A nanobody against pyrroline-5-carboxylate reductase

The surface covered by this nanobody lay on pyrroline-5-carboxylate reductase from Bacilli, an enzyme of proline synthesis. It comprised the amino terminus, a nearby loop with exposed backbone groups, a helix bearing both nonpolar and polar side chains, and part of a strand.

Target sequence: MKKILFIGAGSMAEALIQGWIKQKVFSPQEIYVTNRSDKERLHFLQETYGIHCMFDQAIYRQADLIILAMKPKDAIAAMRELKPKITPQSAILSILAGIGIGTITELLGSRPVARVMPNTSATIGMSASGIAFNNEVSTAQRILFLQLLEAVGSVIEVDEDQLHAVTALSGSGPAYIYYLMEAFERVGTEVGLSKDTVRLLMTQTLAGTAEMLKQSEEEPDVLRKKVTSPGGTTEAGIQALEQYQFNEAIEACIKEAEARSRSLANG

Starting nanobody sequence: QVQLVESGGGLVRTGGSLRLSCAASGSTLSLDLVKWYRQAPGLQREWIATILVDGSTWYASSVEGRFTGSRENEETVYLYLNNLEPEDTAVYYCEVRDVLERKTYWGQGTQVTVSS

Folding the sequences together gives this model.
Amino acid sequence: MKKILFIGAGSMAEALIQGWIKQKVFSPQEIYVTNRSDKERLHFLQETYGIHCMFDQAIYRQADLIILAMKPKDAIAAMRELKPKITPQSAILSILAGIGIGTITELLGSRPVARVMPNTSATIGMSASGIAFNNEVSTAQRILFLQLLEAVGSVIEVDEDQLHAVTALSGSGPAYIYYLMEAFERVGTEVGLSKDTVRLLMTQTLAGTAEMLKQSEEEPDVLRKKVTSPGGTTEAGIQALEQYQFNEAIEACIKEAEARSRSLANG
Amino acid sequence: QVQLVESGGGLVRTGGSLRLSCAASGSTLSLDLVKWYRQAPGLQREWIATILVDGSTWYASSVEGRFTGSRENEETVYLYLNNLEPEDTAVYYCEVRDVLERKTYWGQGTQVTVSS
């Protein structure tokens, strides 16, 4: 793996570049980035990370790994333009939402393809990613792709069809959490704390409970019961959430998001 | 149970060469991602080389051109240290990431001493 070519230069492409360089997985000299028209963006990436943004067309034929990171709406046209420039031997890592492995191989030819659904926390090296492979990916390539995604967070291998569930959970999950935090801030001010105080308390509570879940072998219901005394404030709060059908709301949220992901892939 | 062992250190004169090895013992540990570090007395560990599962390598600027990593097989990785200088005196460590087990292993280190 000597030459890495990014097609697209958005925030997720930058997150991968940053994580790979920071974690000492690749040298900046091995990374080449292009996009359709935004030369100022490419110049920024070159100055910030030391990667190549102005390069000979020969790089397309020399690339060992091609990262598909353009906007999904541009993907079909970009792949048609890419096909005559590349060799059959290059592997593909795709972060394109809604573009299946079958579409990629139809447009670029049969080759090793990994399809990834990361999340926005990749920008700080804390992605929760699902990855799926086609049958052209060797065992060594599979390990390499897992290494590449571990540089920007956690990764788990799934079947390609399961990427819809990954999208609904960890893909959209940051938005669900921000929405929850909005509610805490609003209600916390109603009960007498400043907005800044609520944000500090609840941000730390989120971080602490996430770390407790990672370190503990206990199930979440056990951890919850350990902080819930009979007749206490926590019990009263949980009973209110149950009364207002919290579990049913979560079920509807995830199922609707997953269904939308499937609908968009078919359109 | 799984032990990662560095070996090949020793005393060498300025300009000399050594071959360090990183190997797993007593297991089926795969050396998927191998990084070499060194730690001189009183300093923090310094990353010096990365060796990927496909044999690809890259190096810190302080050792580029003088040090070469190679993969012998799935169980053993080498680091060739050439044109050694007194400033290369350090304990050398390998770090191995087993991506399938999601575990990181360190060896206990091997001492390299470069005399004038």

All structures and effects on binding were computed rather than measured. Numbering runs sequentially along each chain, not by an antibody scheme, and every substitution was made in the nanobody.

The first mutant had serine in place of Leu52, a CDR2 residue that rested against the target's Phe26. It was predicted to weaken binding. Serine made no lasting contact, suggesting that a useful nonpolar contact had been lost without compensation.

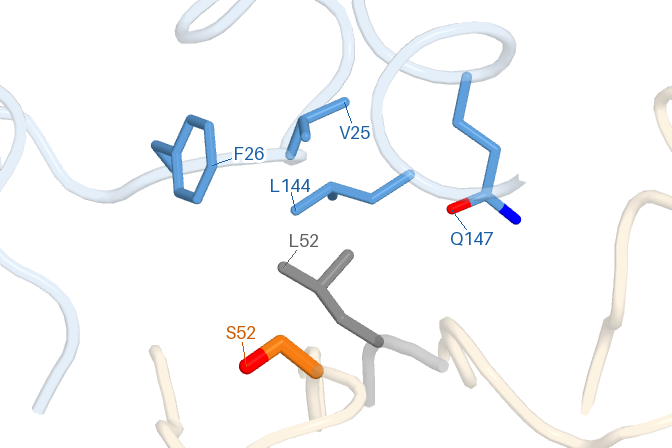
Serine (orange) in place of Leu52 (gray), with target Val25, Phe26, Leu144 and Gln147 (blue). Each close-up shows one of several predicted models, with close polar atoms joined by dashes; the description keeps to bonds found in a majority of the models.

Next came isoleucine in place of Leu33, which grazed target Gln147 from CDR1, and threonine in place of Ser56, which hydrogen-bonded from CDR2 to the backbone of target Met1. The pair fell far behind in the prediction. No reliable pose emerged, leaving the cost of these conservative changes unexplained.

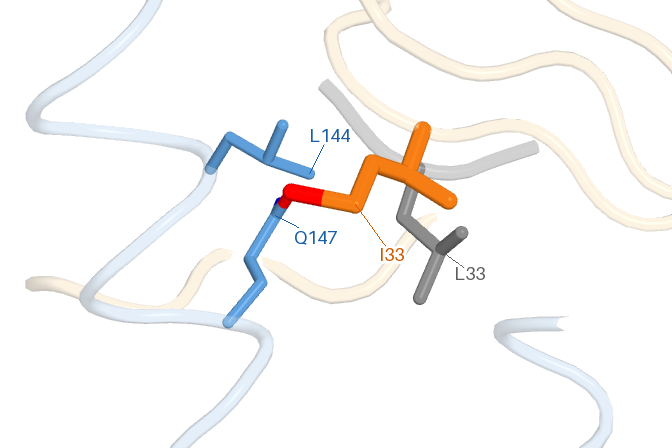
Isoleucine in place of Leu33, with target Leu144 and Gln147.

Arginine in place of Lys35 was combined with phenylalanine in place of Leu100. The CDR1 lysine had hydrogen-bonded to the backbone of target Gln23, while the CDR3 leucine brushed target Arg142 and Leu146. This mutant was predicted to destabilize the complex greatly and could not be placed with confidence. Either larger side chain may have been difficult to accommodate.

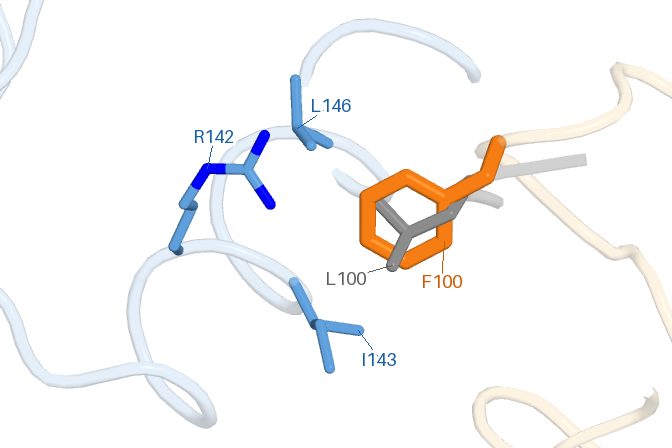
Phenylalanine in place of Leu100, with target Arg142, Ile143 and Leu146.

A triple mutant carried valine in place of Leu33, beside target Gln147; arginine in place of Val53, which lay against target Ile143 and Leu144; and leucine in place of Arg102, which bonded to the backbone of target Val155. It underperformed severely in silico, with an uncertain pose. A charge against the nonpolar helix patch was one possible cause.

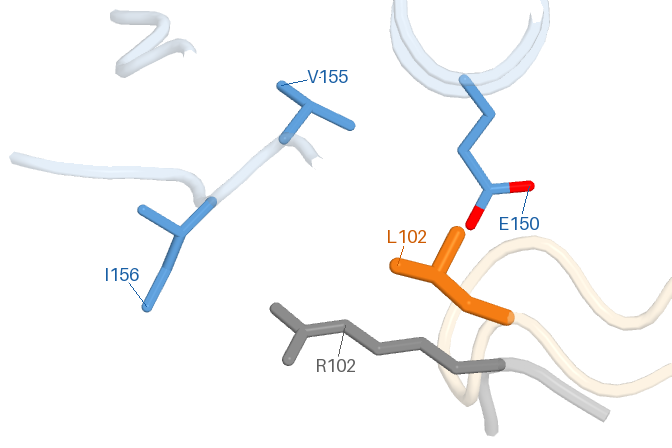
Leucine in place of Arg102, laid onto the earlier pose, with target Glu150, Val155 and Ile156.

Methionine in place of Leu52, the partner of target Phe26, accompanied tyrosine in place of Arg97, which formed a salt bridge from CDR3 to target Glu150. Binding was predicted to diminish sharply. The model found no convincing arrangement, perhaps because neutral tyrosine could not preserve the charge pair.

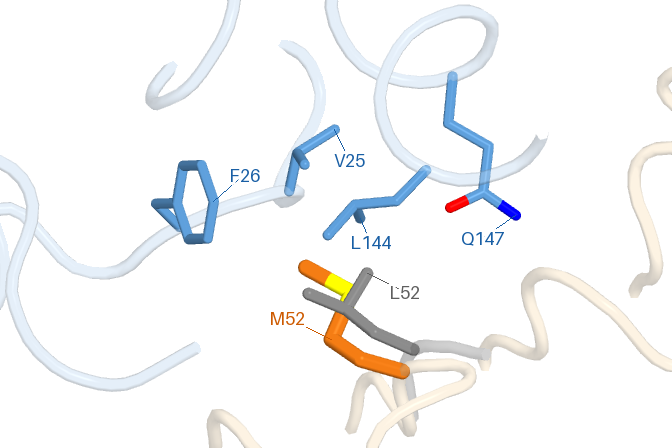
Methionine in place of Leu52, laid onto the earlier pose, with target Val25, Phe26, Leu144 and Gln147.

Another mutant had glutamate in place of Asp54, which bonded from CDR2 to the backbone of target Met1, and histidine in place of Arg97, opposite target Glu150. It came out far behind in the prediction, its pose unresolved. Short and mostly uncharged, histidine was probably a poor salt-bridge partner, although the longer acid could also have contributed.

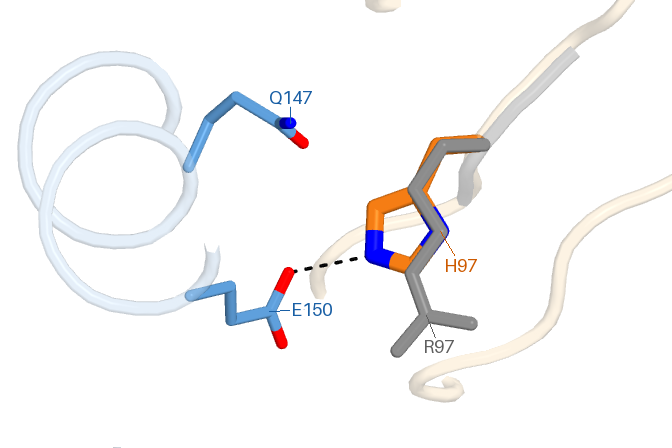
Histidine in place of Arg97, with target Gln147 and Glu150.

Valine in place of Lys35 altered only the residue bonded to the backbone of target Gln23. It was predicted to weaken binding greatly, and no dependable structure resulted. Valine has neither lysine's reach nor its amino group, so that bond was plausibly an anchor.

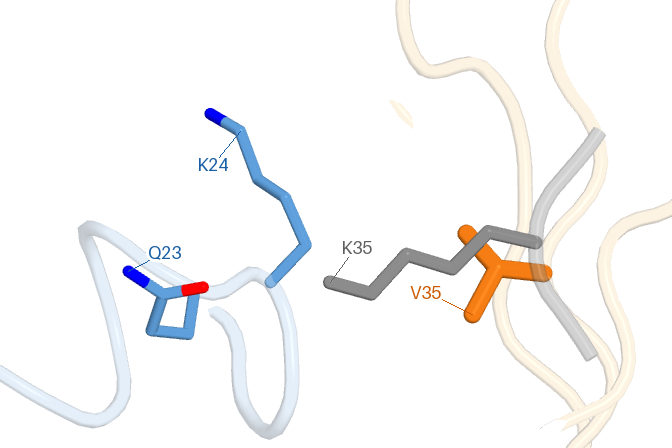
Valine in place of Lys35, with target Gln23 and Lys24.

Lysine in place of Asp32 was paired with glutamate in place of Thr50. The CDR1 aspartate had touched target Ile143 and bonded through its backbone to target Gln147; the CDR2 threonine had bonded to the backbone of target Lys24. The mutant underperformed heavily in silico and had no settled pose. A long acid may have suited the loop's backbone poorly, but the charge reversal could also have mattered.

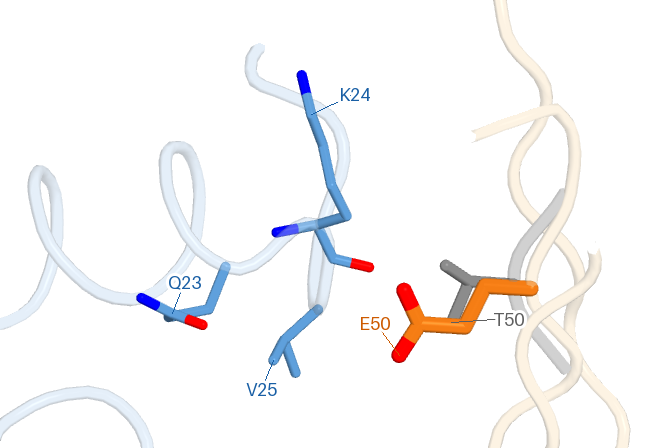
Glutamate in place of Thr50, laid onto the earlier pose, with target Gln23, Lys24 and Val25.

Phenylalanine in place of Asp32 and threonine in place of Leu52 changed the neighbours of target Ile143 and Phe26, respectively, while arginine in place of Lys103 changed a CDR3 residue with no regular partner. Predicted binding was essentially unchanged, and the starting design remained the running best. Of the new residues, only threonine reached the target, grazing Val25. Nanobody Trp58 gained contact with target Ile21, possibly offsetting losses that included the bond from Ser56 to target Met1.

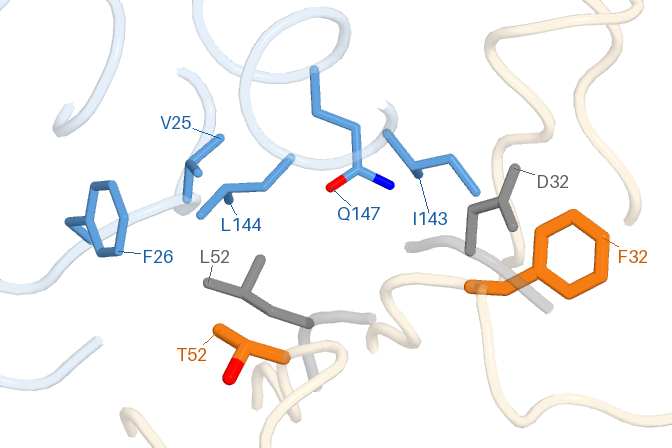
Threonine in place of Leu52 and phenylalanine in place of Asp32, with target Val25, Phe26, Ile143 and Gln147.

Isoleucine in place of Leu33 and leucine in place of Arg102, beside target Gln147 and Val155 respectively, were joined by leucine in place of Val99. That CDR3 valine had nestled among target Ile143, Leu146, Gln147 and Glu150. The combination was predicted to destabilize the complex severely. With no trustworthy pose, crowding against the helix was only one possible explanation.

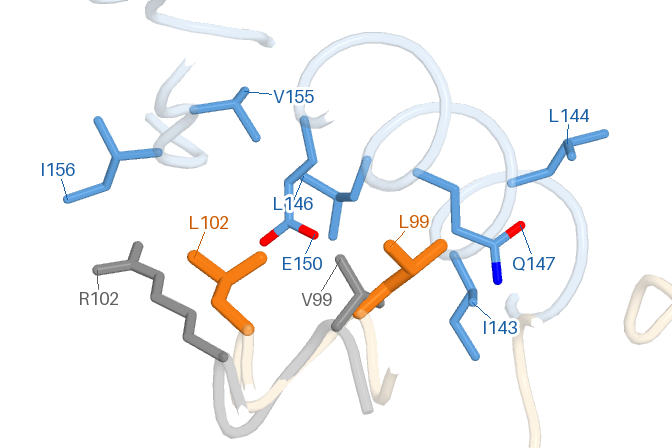
Leucine in place of both Val99 and Arg102, laid onto the earlier pose, with target Ile143, Leu146, Gln147, Glu150 and Val155.

Tyrosine was then put in place of both Trp58 and Arg97. The CDR2 tryptophan had covered target Lys24 through Ser27 and bonded to the backbone of Val25, while the arginine paired with target Glu150. This mutant came out far behind in the prediction and lacked a credible pose. The smaller ring, the missing charge or both may have been responsible.

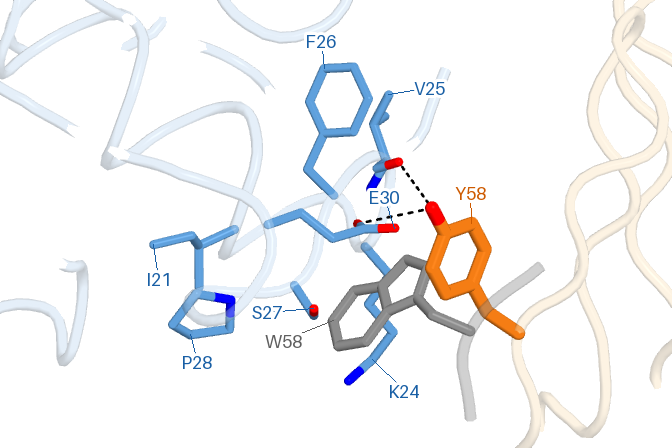
Tyrosine in place of Trp58, with target Ile21 and Lys24 through Pro28.

The following mutant had tyrosine in place of Leu31 in CDR1, serine in place of Leu52, and arginine in place of Glu101 in CDR3. Of the old residues, only Leu52 had a steady partner, target Phe26. The set was predicted to strengthen binding and became the running best. Tyr31 lay across target Thr139, Ala140 and Ile143, Ser52 skimmed target Val25, and Arg101 made no lasting contact. Nanobody Leu33, Lys35 and Trp58 gained packing on target Val25, Lys24 and Ile21, respectively, while Asp32, Ser56 and Trp58 lost contacts with target Ile143, Met1 and Val25. The ring's coverage of the helix was the likeliest benefit, though it was not isolated.

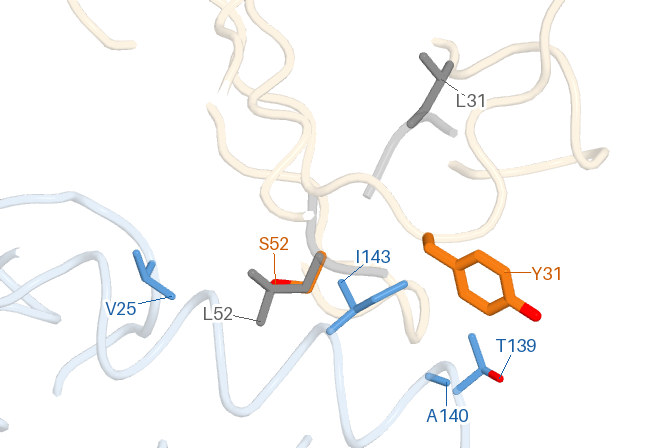
Tyrosine in place of Leu31 and serine in place of Leu52, the old binder laid onto the new pose, with target Val25, Thr139, Ala140 and Ile143.

On this background, leucine in place of Tyr31 and tryptophan in place of Leu100 changed two residues that now leaned on target Ile143. Binding was predicted to diminish greatly, and the pose became uncertain. Removing one ring from the helix and crowding it with another could each have been costly.

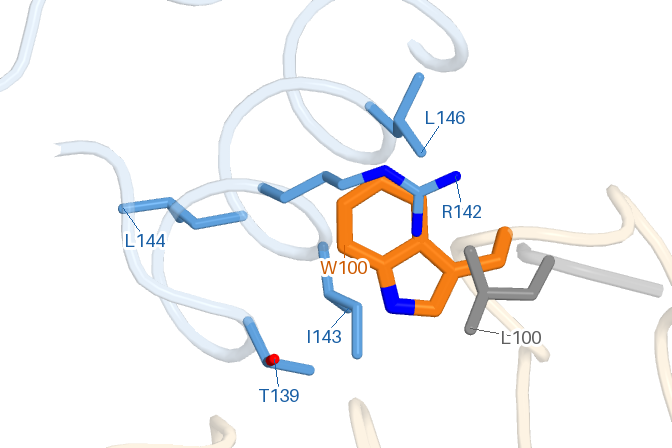
Tryptophan in place of Leu100, laid onto the earlier pose, with target Thr139, Arg142, Ile143 and Leu146.

Asparagine in place of Val99 changed just the residue seated among target Ile143, Leu146, Gln147 and Glu150. It underperformed by a wide margin in silico, yielding no reliable complex. A polar amide was probably ill suited to this largely nonpolar seat.

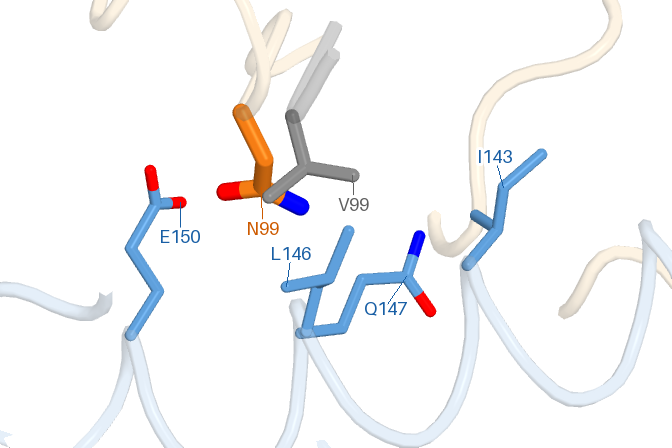
Asparagine in place of Val99, laid onto the earlier pose, with target Ile143, Leu146, Gln147 and Glu150.

Methionine in place of Tyr31 and glutamine in place of Trp58 replaced rings lying on the target's helix and loop, respectively. The mutant came out behind in the prediction. Methionine found no steady partner. Glutamine stayed on the loop and bonded to the backbone of target Phe26, but lost target Ile21 and Pro28. Neighbouring contacts also shifted, apparently without making up for the broad aromatic surfaces.

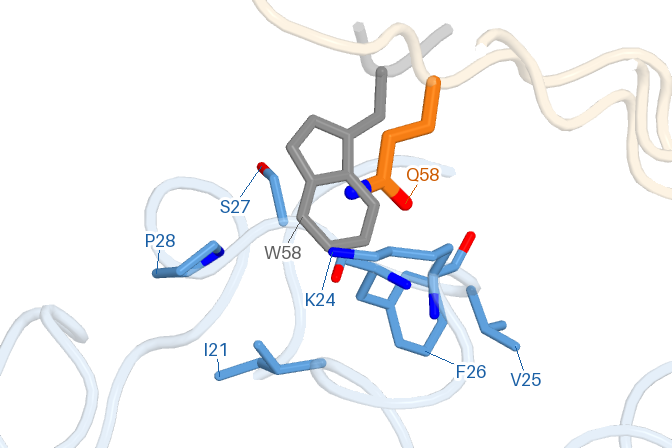
Glutamine in place of Trp58, with target Ile21 and Lys24 through Pro28.

Isoleucine in place of Leu33, now against target Val25, came with lysine in place of Arg102, still bonded to the backbone of target Val155. The pair outperformed the running best in silico and was carried forward. Ile33 packed against target Gln147, Lys102 only brushed target Glu150 and Val155, and Val99 lost contact with target Ile143. These contacts did not clearly explain the gain, but the result suggested that isoleucine's earlier setbacks had depended on its companions or background.

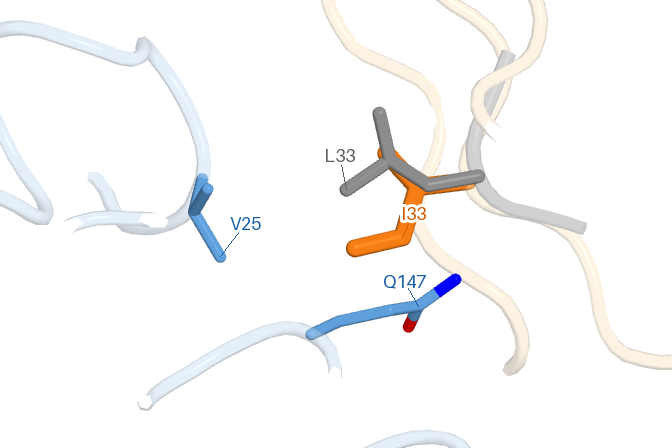
Isoleucine in place of Leu33, with target Val25 and Gln147.

Asparagine in place of Asp32 modified a residue that by then only grazed target Gln147. It was predicted to boost binding and was kept. Asn32 hydrogen-bonded to that glutamine, probably helped by a neutral amide that can both donate and accept such bonds.

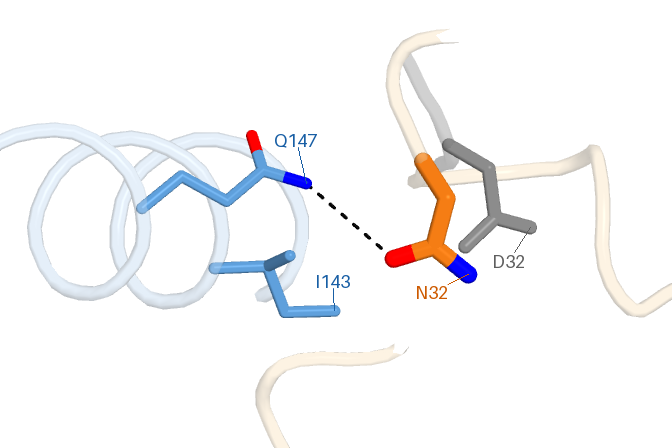
Asparagine in place of Asp32, with target Ile143 and Gln147.

This mutant was the best overall, with a confidently modelled interface, and came out far ahead of the start in the prediction. It retained the new Tyr31, Asn32, Ile33, Ser52, Arg101 and Lys102.

Final sequence: QVQLVESGGGLVRTGGSLRLSCAASGSTLSYNIVKWYRQAPGLQREWIATISVDGSTWYASSVEGRFTGSRENEETVYLYLNNLEPEDTAVYYCEVRDVLRKKTYWGQGTQVTVSS

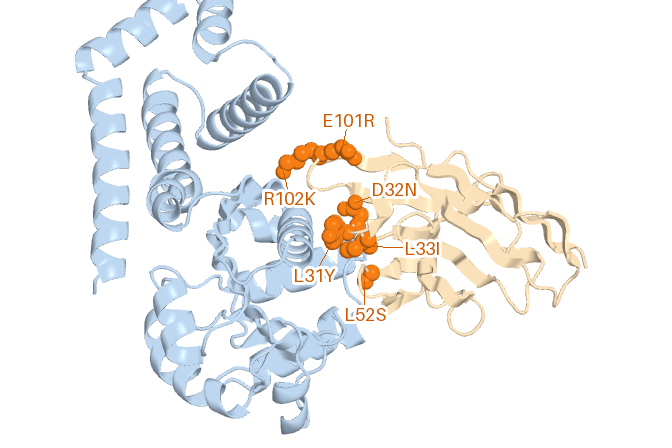
The final complex, with the target pale blue, the nanobody pale orange and side chains that differ from the start as orange spheres.

Along the target's helix, the predictions favored an aromatic ring at nanobody position 31 over target Thr139, Ala140 and Ile143, with an amide at 32 and a branched nonpolar residue at 33 against target Gln147. They also favored compact valine at 99, leucine at 100, and arginine at 97 facing target Glu150. At the loop and amino terminus, the preferred design kept hydrogen bonds to the target backbone from nanobody Lys35, Thr50 and Asp54, with broad packing from Trp58 and framework Trp47 against target Lys24.

The clearest things to avoid were a short nonpolar residue at 35 and a polar one at 99. Shrinking position 52 was unfavorable alone but tolerated in combination. Extra bulk at 99 or 100, charge at 50 or 53, and replacement of Trp58 or Arg97 were disfavored only as parts of multiple substitutions, so those warnings were less certain.